Shaping a minibinder for a plant glutaredoxin domain

A phenylalanine sits near the start of a helix in our target, a glutaredoxin domain-containing protein from Pentapetalae. Beside it lies a largely nonpolar surface bordered by charged side chains, the site for a 72-residue helical minibinder.

The target sequence is: MQKSVSCKSTWAAQPISSGSSSTSTSPTPQATTVEAAVSGNAVIVFGRSGCFMCHVARRLLLGHGVNPTVFEVGEKDEASVIEELTRIAAVDGTGVGLSVQFPVFFFGGKMFGGLEKVMGAHISGDLVPILREAGALWL

The starting binder is: SEEILRALMELVLEELREMAEEMDERVIEKIPRQFREFFSNLPDPKEFEEFLRRFERELEEELERIMRARRG

A model of the two together, with the target as the first chain:
Amino acid sequence: MQKSVSCKSTWAAQPISSGSSSTSTSPTPQATTVEAAVSGNAVIVFGRSGCFMCHVARRLLLGHGVNPTVFEVGEKDEASVIEELTRIAAVDGTGVGLSVQFPVFFFGGKMFGGLEKVMGAHISGDLVPILREAGALWL
Amino acid sequence: SEEILRALMELVLEELREMAEEMDERVIEKIPRQFREFFSNLPDPKEFEEFLRRFERELEEELERIMRARRG
């Protein structure tokens, strides 16, 4: 019975009525993917694939009632992703003299920092208001 | 500060316990190195060397418990 494979492919097609009008030339393909991930998610964590500290990062946010998007970065892609995240942070004014070290957190489309900075906000009690302003907390 | 590091270490141990049965052994074996790499990149790792060394020992002991439990 091979019917089930064919049925799944039809639901993946998007409605034709919505736009391909935004298909203008864009920056590098990697830059487009990273930019879309940052802008499309209230809370996103970029982490190295297979790195346990990424799981620790996710657990921290789950403890606050936030289920973050986790963007896993393969070893071969680390340099290009770091470069793009650095550009995004520079535009936001948060990247002055920063190096990106995984795991790195973005809240509301803006770079917040690494795990040590998030832990600092957690201890000081500032993390919940930050997550709420990012649109990540429903209550 | 030491408060931040203690809180982070508690999260690391809790995540280990939660993930213990689902993790590939090859991922588990890399955790001590990933921990050392993370903490060696913090701004002032020398300030907390004894504290971090004790936590590394706790981490290794917890990993050994997890590996023993999975051998069933």

All structures and outcomes here come from computation, not from experiment. Each design makes one replacement in the template, meaning the best binder so far.

Ile4, in the binder's first helix, rests against the target's Gly120. Can you order I4Y without worrying about losing binding? No, predicted binding drops, so Ile4 stays. The tyrosine lies against the target's Met119 and Ile123 instead, perhaps because its ring is too large for the spot over the glycine.

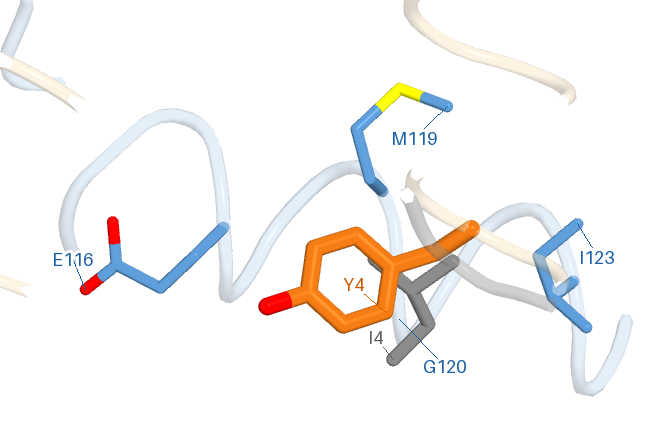
I4Y, with the old side chain in gray, the new one in orange, and target residues Glu116, Met119, Gly120 and Ile123 in blue. These views use one predicted model apiece and draw its polar contacts as dashes; the text goes by what most predictions agree on, which may be fewer bonds.

Glu37, in the binder's second helix, forms a salt bridge with the target's Arg48. What would you anticipate from E37W? A steep decline in predicted binding. No reliable bound arrangement emerges, so any explanation is tentative, but tryptophan both removes the complementary charge and adds considerable bulk.

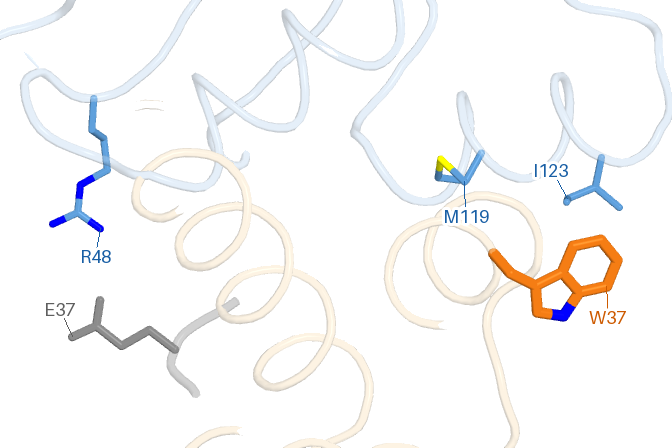
E37W laid onto the template's pose, with target residues Arg48, Met119 and Ile123.

Next door, the binder's Phe38 presses against the target's Met53 and Leu115. Would F38P bind less well than the template? Yes, it is predicted to. Proline makes no lasting contact, and the binder shifts. It gains contacts elsewhere, but its Met23 and Ile31 leave the target's Phe52, and its Gln34 loses a hydrogen bond to the target's Gly50. Losing the ring and distorting the helix probably both contribute.

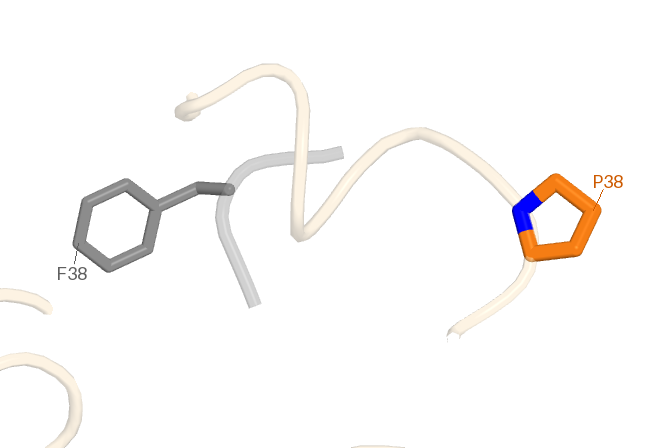
F38P, with the template laid onto the new pose.

Val12, in the first helix, nestles against the target's Met53 and Val56. Is V12D safe to order? No, computed binding falls sharply, and the binder finds no convincing placement. The likely cause is a charge forced against nonpolar side chains, where it gives up water and gains no partner.

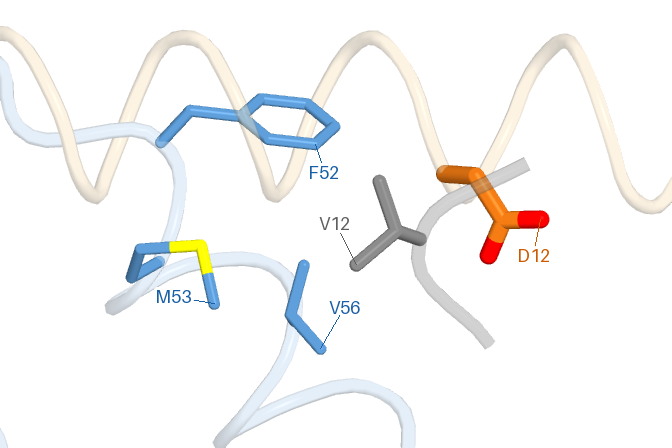
V12D laid onto the template's pose, near target residues Phe52, Met53 and Val56.

One turn along, the binder's Glu15 touches the target's Phe52, His55, Val56 and Arg59, forming a salt bridge with the last. What would you expect from E15T? An improvement in predicted binding, making this the new template. Threonine keeps those neighbors, while the binder's Glu18 takes over the salt bridge. The binder's Ala7 and Leu8 also gain contacts with the target's Met119 and Glu116, respectively. A shorter side chain may let the helix settle more snugly.

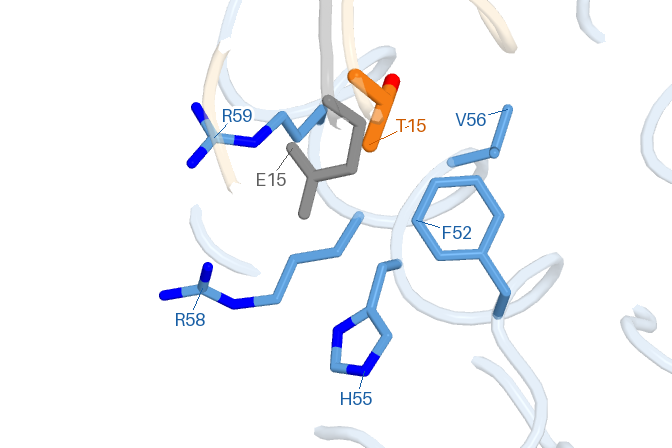
E15T among target residues Phe52, His55, Val56, Arg58 and Arg59.

Asn41, in the binder's second helix, leans on the target's Gln101. Would N41L weaken binding? No, modelled binding is about the same, and the template keeps Asn41. Leucine still meets that glutamine and adds a backbone hydrogen bond to it, which apparently brings little net benefit.

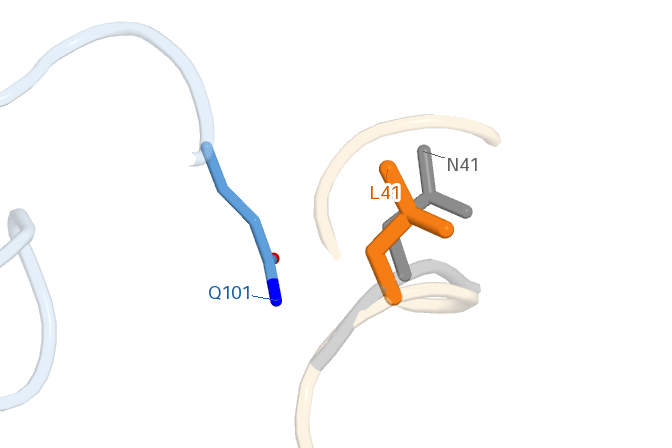
N41L beside the target's Gln101.

Leu8, in the first helix, contacts the target's Leu115, Glu116 and Met119. Can you make L8F at no cost? No, binding is expected to drop. Phenylalanine keeps the target's Leu115 and Met119 but not Glu116. The binder's Ile4 also loses that glutamate, and its Ala7 and Leu11 lose the methionine, suggesting that the ring props the helix away.

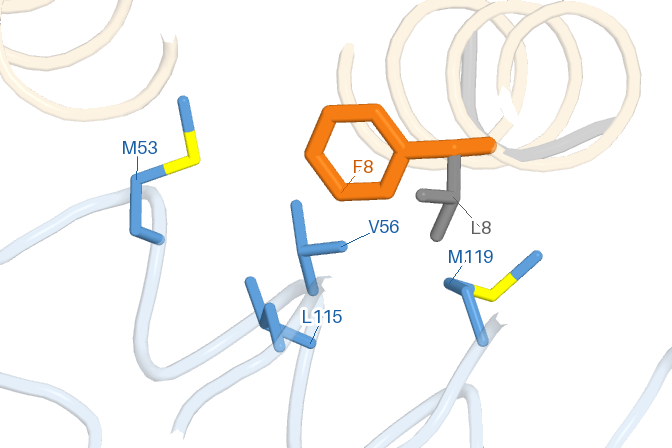
L8F, with the template laid onto the new pose, near target residues Met53, Val56, Leu115 and Met119.

Leu11, on the same helix, lies against the target's Val56, Leu60 and Met119. What would L11F do? Essentially nothing to predicted binding, so Leu11 stays. The ring keeps those partners and reaches the target's Arg59, while the binder's Leu8 loses the target's Glu116. There seems to be room here, but no reward for filling it.

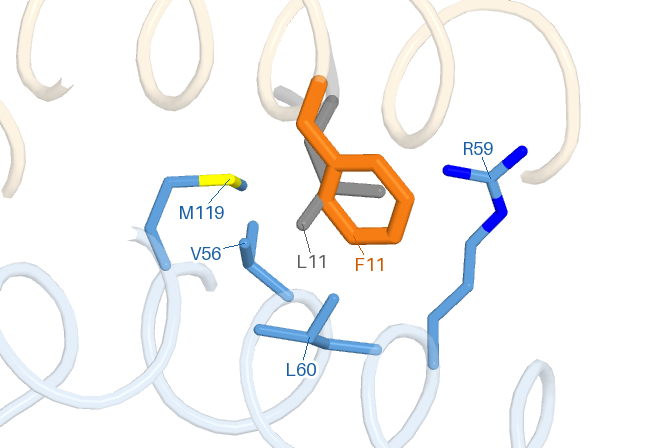
L11F with target residues Val56, Arg59, Leu60 and Met119.

The binder's Leu16, also in the first helix, touches the target's Phe52. Would L16M bind less well? No, it is predicted to bind about as well, and the template is unchanged. Methionine meets the same ring, plausibly as an equivalent nonpolar partner, although the binder's Asn41 slips from the target's Gln101.

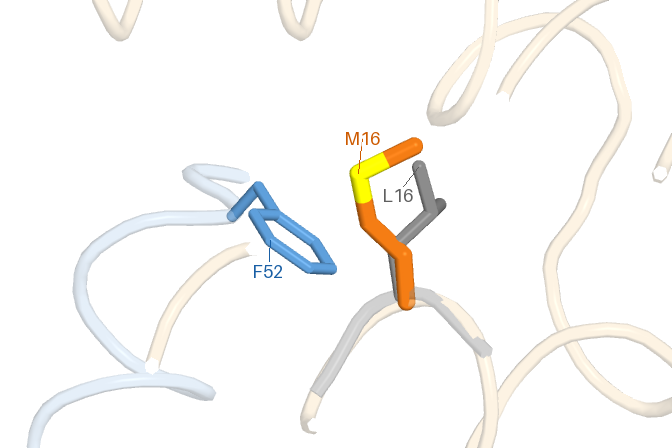
L16M beside the target's Phe52.

Phe35, in the binder's second helix, has no consistent contact with the target. Can you order F35V without losing binding? Yes, predicted binding improves, and F35V joins E15T in the template. Valine only grazes the target's Phe52 and Met53, which hardly explains the gain. Removing bulk may help neighboring side chains fit.

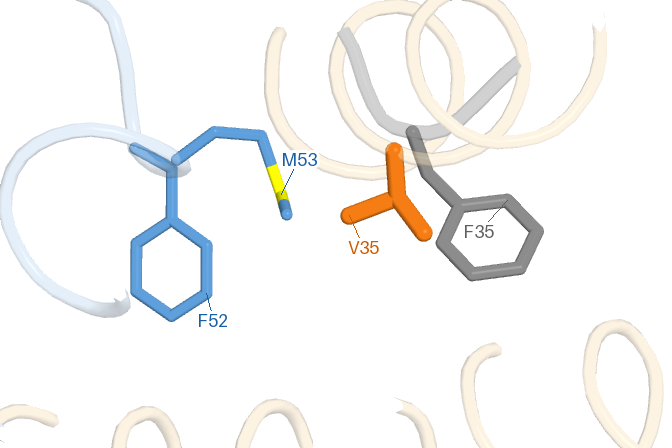
F35V near target residues Phe52 and Met53.

Back in the first helix, Leu8 still meets the target's Leu115, Glu116 and Met119. What would you anticipate from L8N? A large decline in computed binding. Asparagine retains only the methionine, the binder moves, and its Glu3 and Ile4 lose contacts too. A polar amide is probably a poor match for this greasy patch, despite being close to leucine in size.

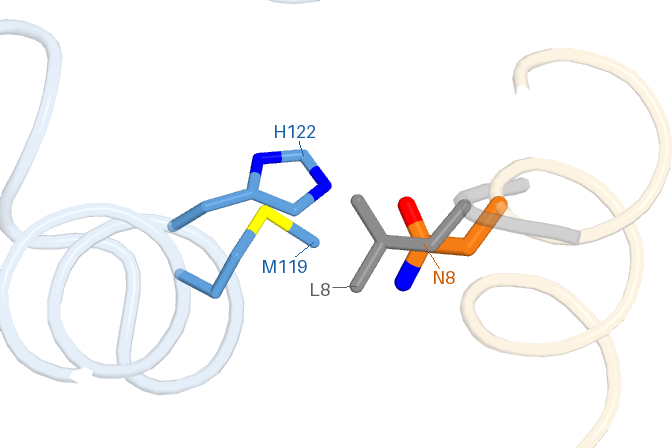
L8N, with the template laid onto the new pose, near target residues Met119 and His122.

The binder's Ile4 now touches the target's Glu116, Met119 and Gly120. Would I4Q bind less well than the template? Yes, far less well in the prediction. Glutamine moves to the target's His122 and Ile123, making a backbone hydrogen bond with the histidine. The binder repositions and makes other new contacts, but its Ala7 loses the target's Met119 and its Leu8 loses the target's Leu115. New hydrogen bonds apparently cannot repay the disrupted packing.

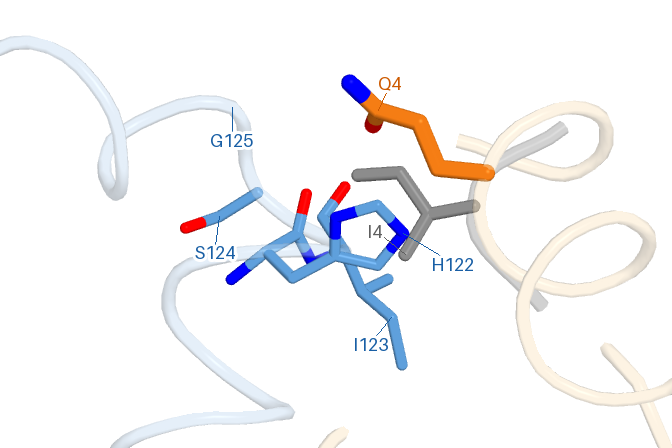
I4Q, with the template laid onto the new pose, near target residues His122, Ile123, Ser124 and Gly125.

The binder's Leu16 still rests on the target's Phe52. Is L16E a safe order? No, modelled binding falls. Glutamate only brushes the ring, which suggests that this position needs the nonpolar surface that leucine and methionine both offer.

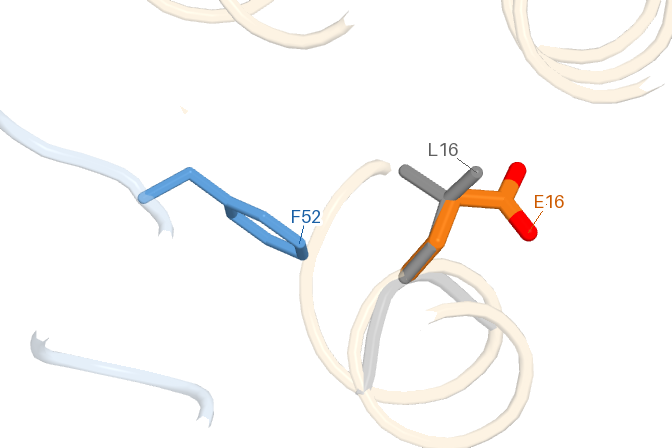
L16E beside the target's Phe52.

In the current template, Asn41 makes only glancing contact with the target's Gln101. What would you expect from N41A? Essentially no change in predicted binding, so it is not adopted. Alanine touches the glutamine just as lightly. With leucine also tolerated earlier, this side chain seems to matter little.

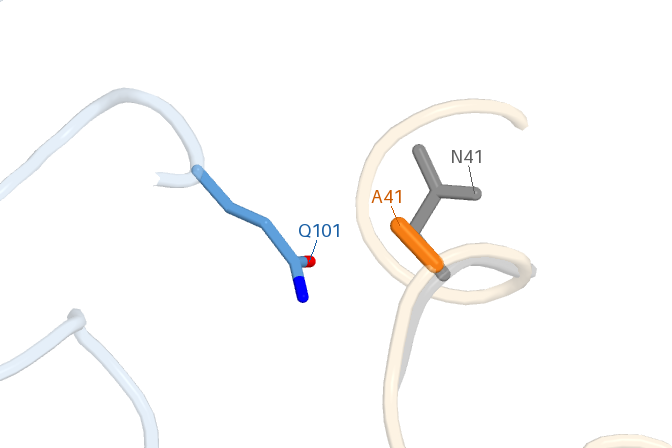
N41A beside the target's Gln101.

The binder's Val35 just skims the target's Phe52 and Met53. Would V35I weaken binding? No, computed binding holds steady, and valine stays. Isoleucine sits more fully against the phenylalanine, but either branched side chain appears to suit the space.

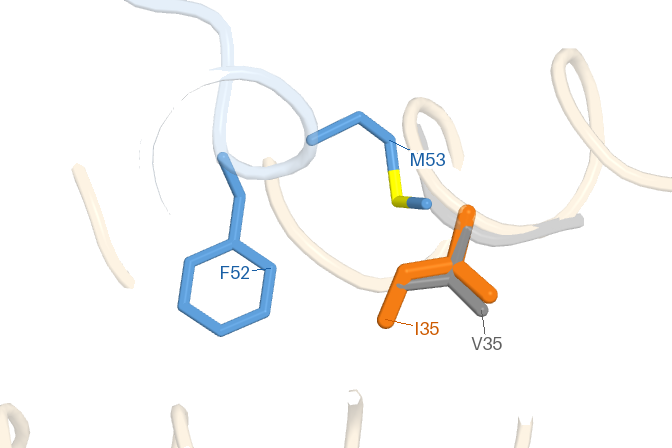
V35I near target residues Phe52 and Met53.

Phe51, in the binder's third helix, makes no lasting contact with the target. Can you order F51E without worry? Yes, binding is predicted to improve, and the replacement enters the template. Glutamate makes no lasting contact either, so the contacts do not explain this result.

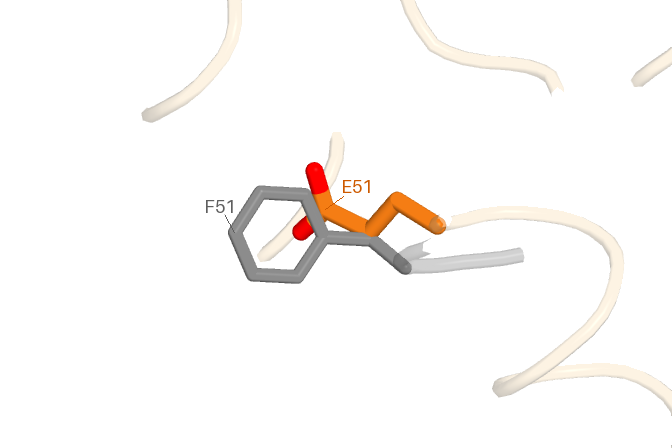
F51E in the binder.

The best design overall carries E15T, F35V and F51E. It is predicted to bind far better than the starting binder, with a confidently modelled interface.

Its sequence is: SEEILRALMELVLETLREMAEEMDERVIEKIPRQVREFFSNLPDPKEFEEELRRFERELEEELERIMRARRG

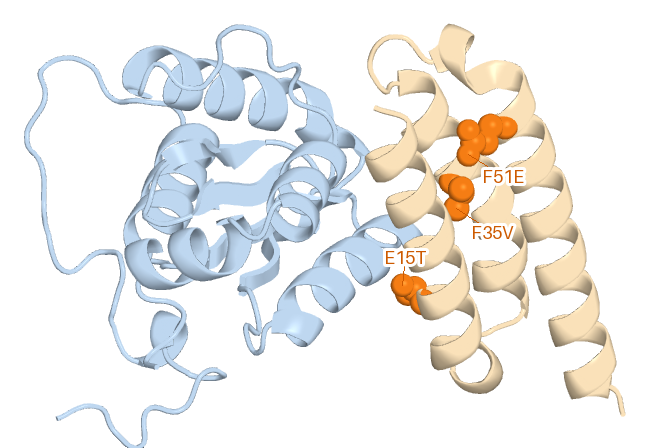
The final complex, with the target in pale blue, the binder in pale orange, and the side chains from E15T, F35V and F51E as orange spheres.

What, then, does this target want? The predictions favor a nonpolar helical face, formed by the binder's Ile4, Leu8, Leu11 and Val12, against the target's Met53, Val56, Leu60, Leu115 and Met119. Aliphatic side chains suit this face. Polar or charged replacements at binder positions 4, 8 and 12 are very costly, and aromatic rings fare worse at 4 and 8, though one is tolerated at 11.

Around the target's Phe52, the predictions favor leucine or methionine over glutamate at binder position 16, and threonine over glutamate at 15, with the binder's Glu18 pairing with the target's Arg59. In the binder's second helix, they favor valine or isoleucine at 35, glutamate at 37 opposite the target's Arg48, and phenylalanine rather than proline at 38, while position 41 is permissive. The binder's Gln34 hydrogen bonds to the target's backbone, though no replacement tests its importance. Away from the interface, the predictions prefer glutamate to phenylalanine at binder position 51, a reminder that residues making no contact can matter too.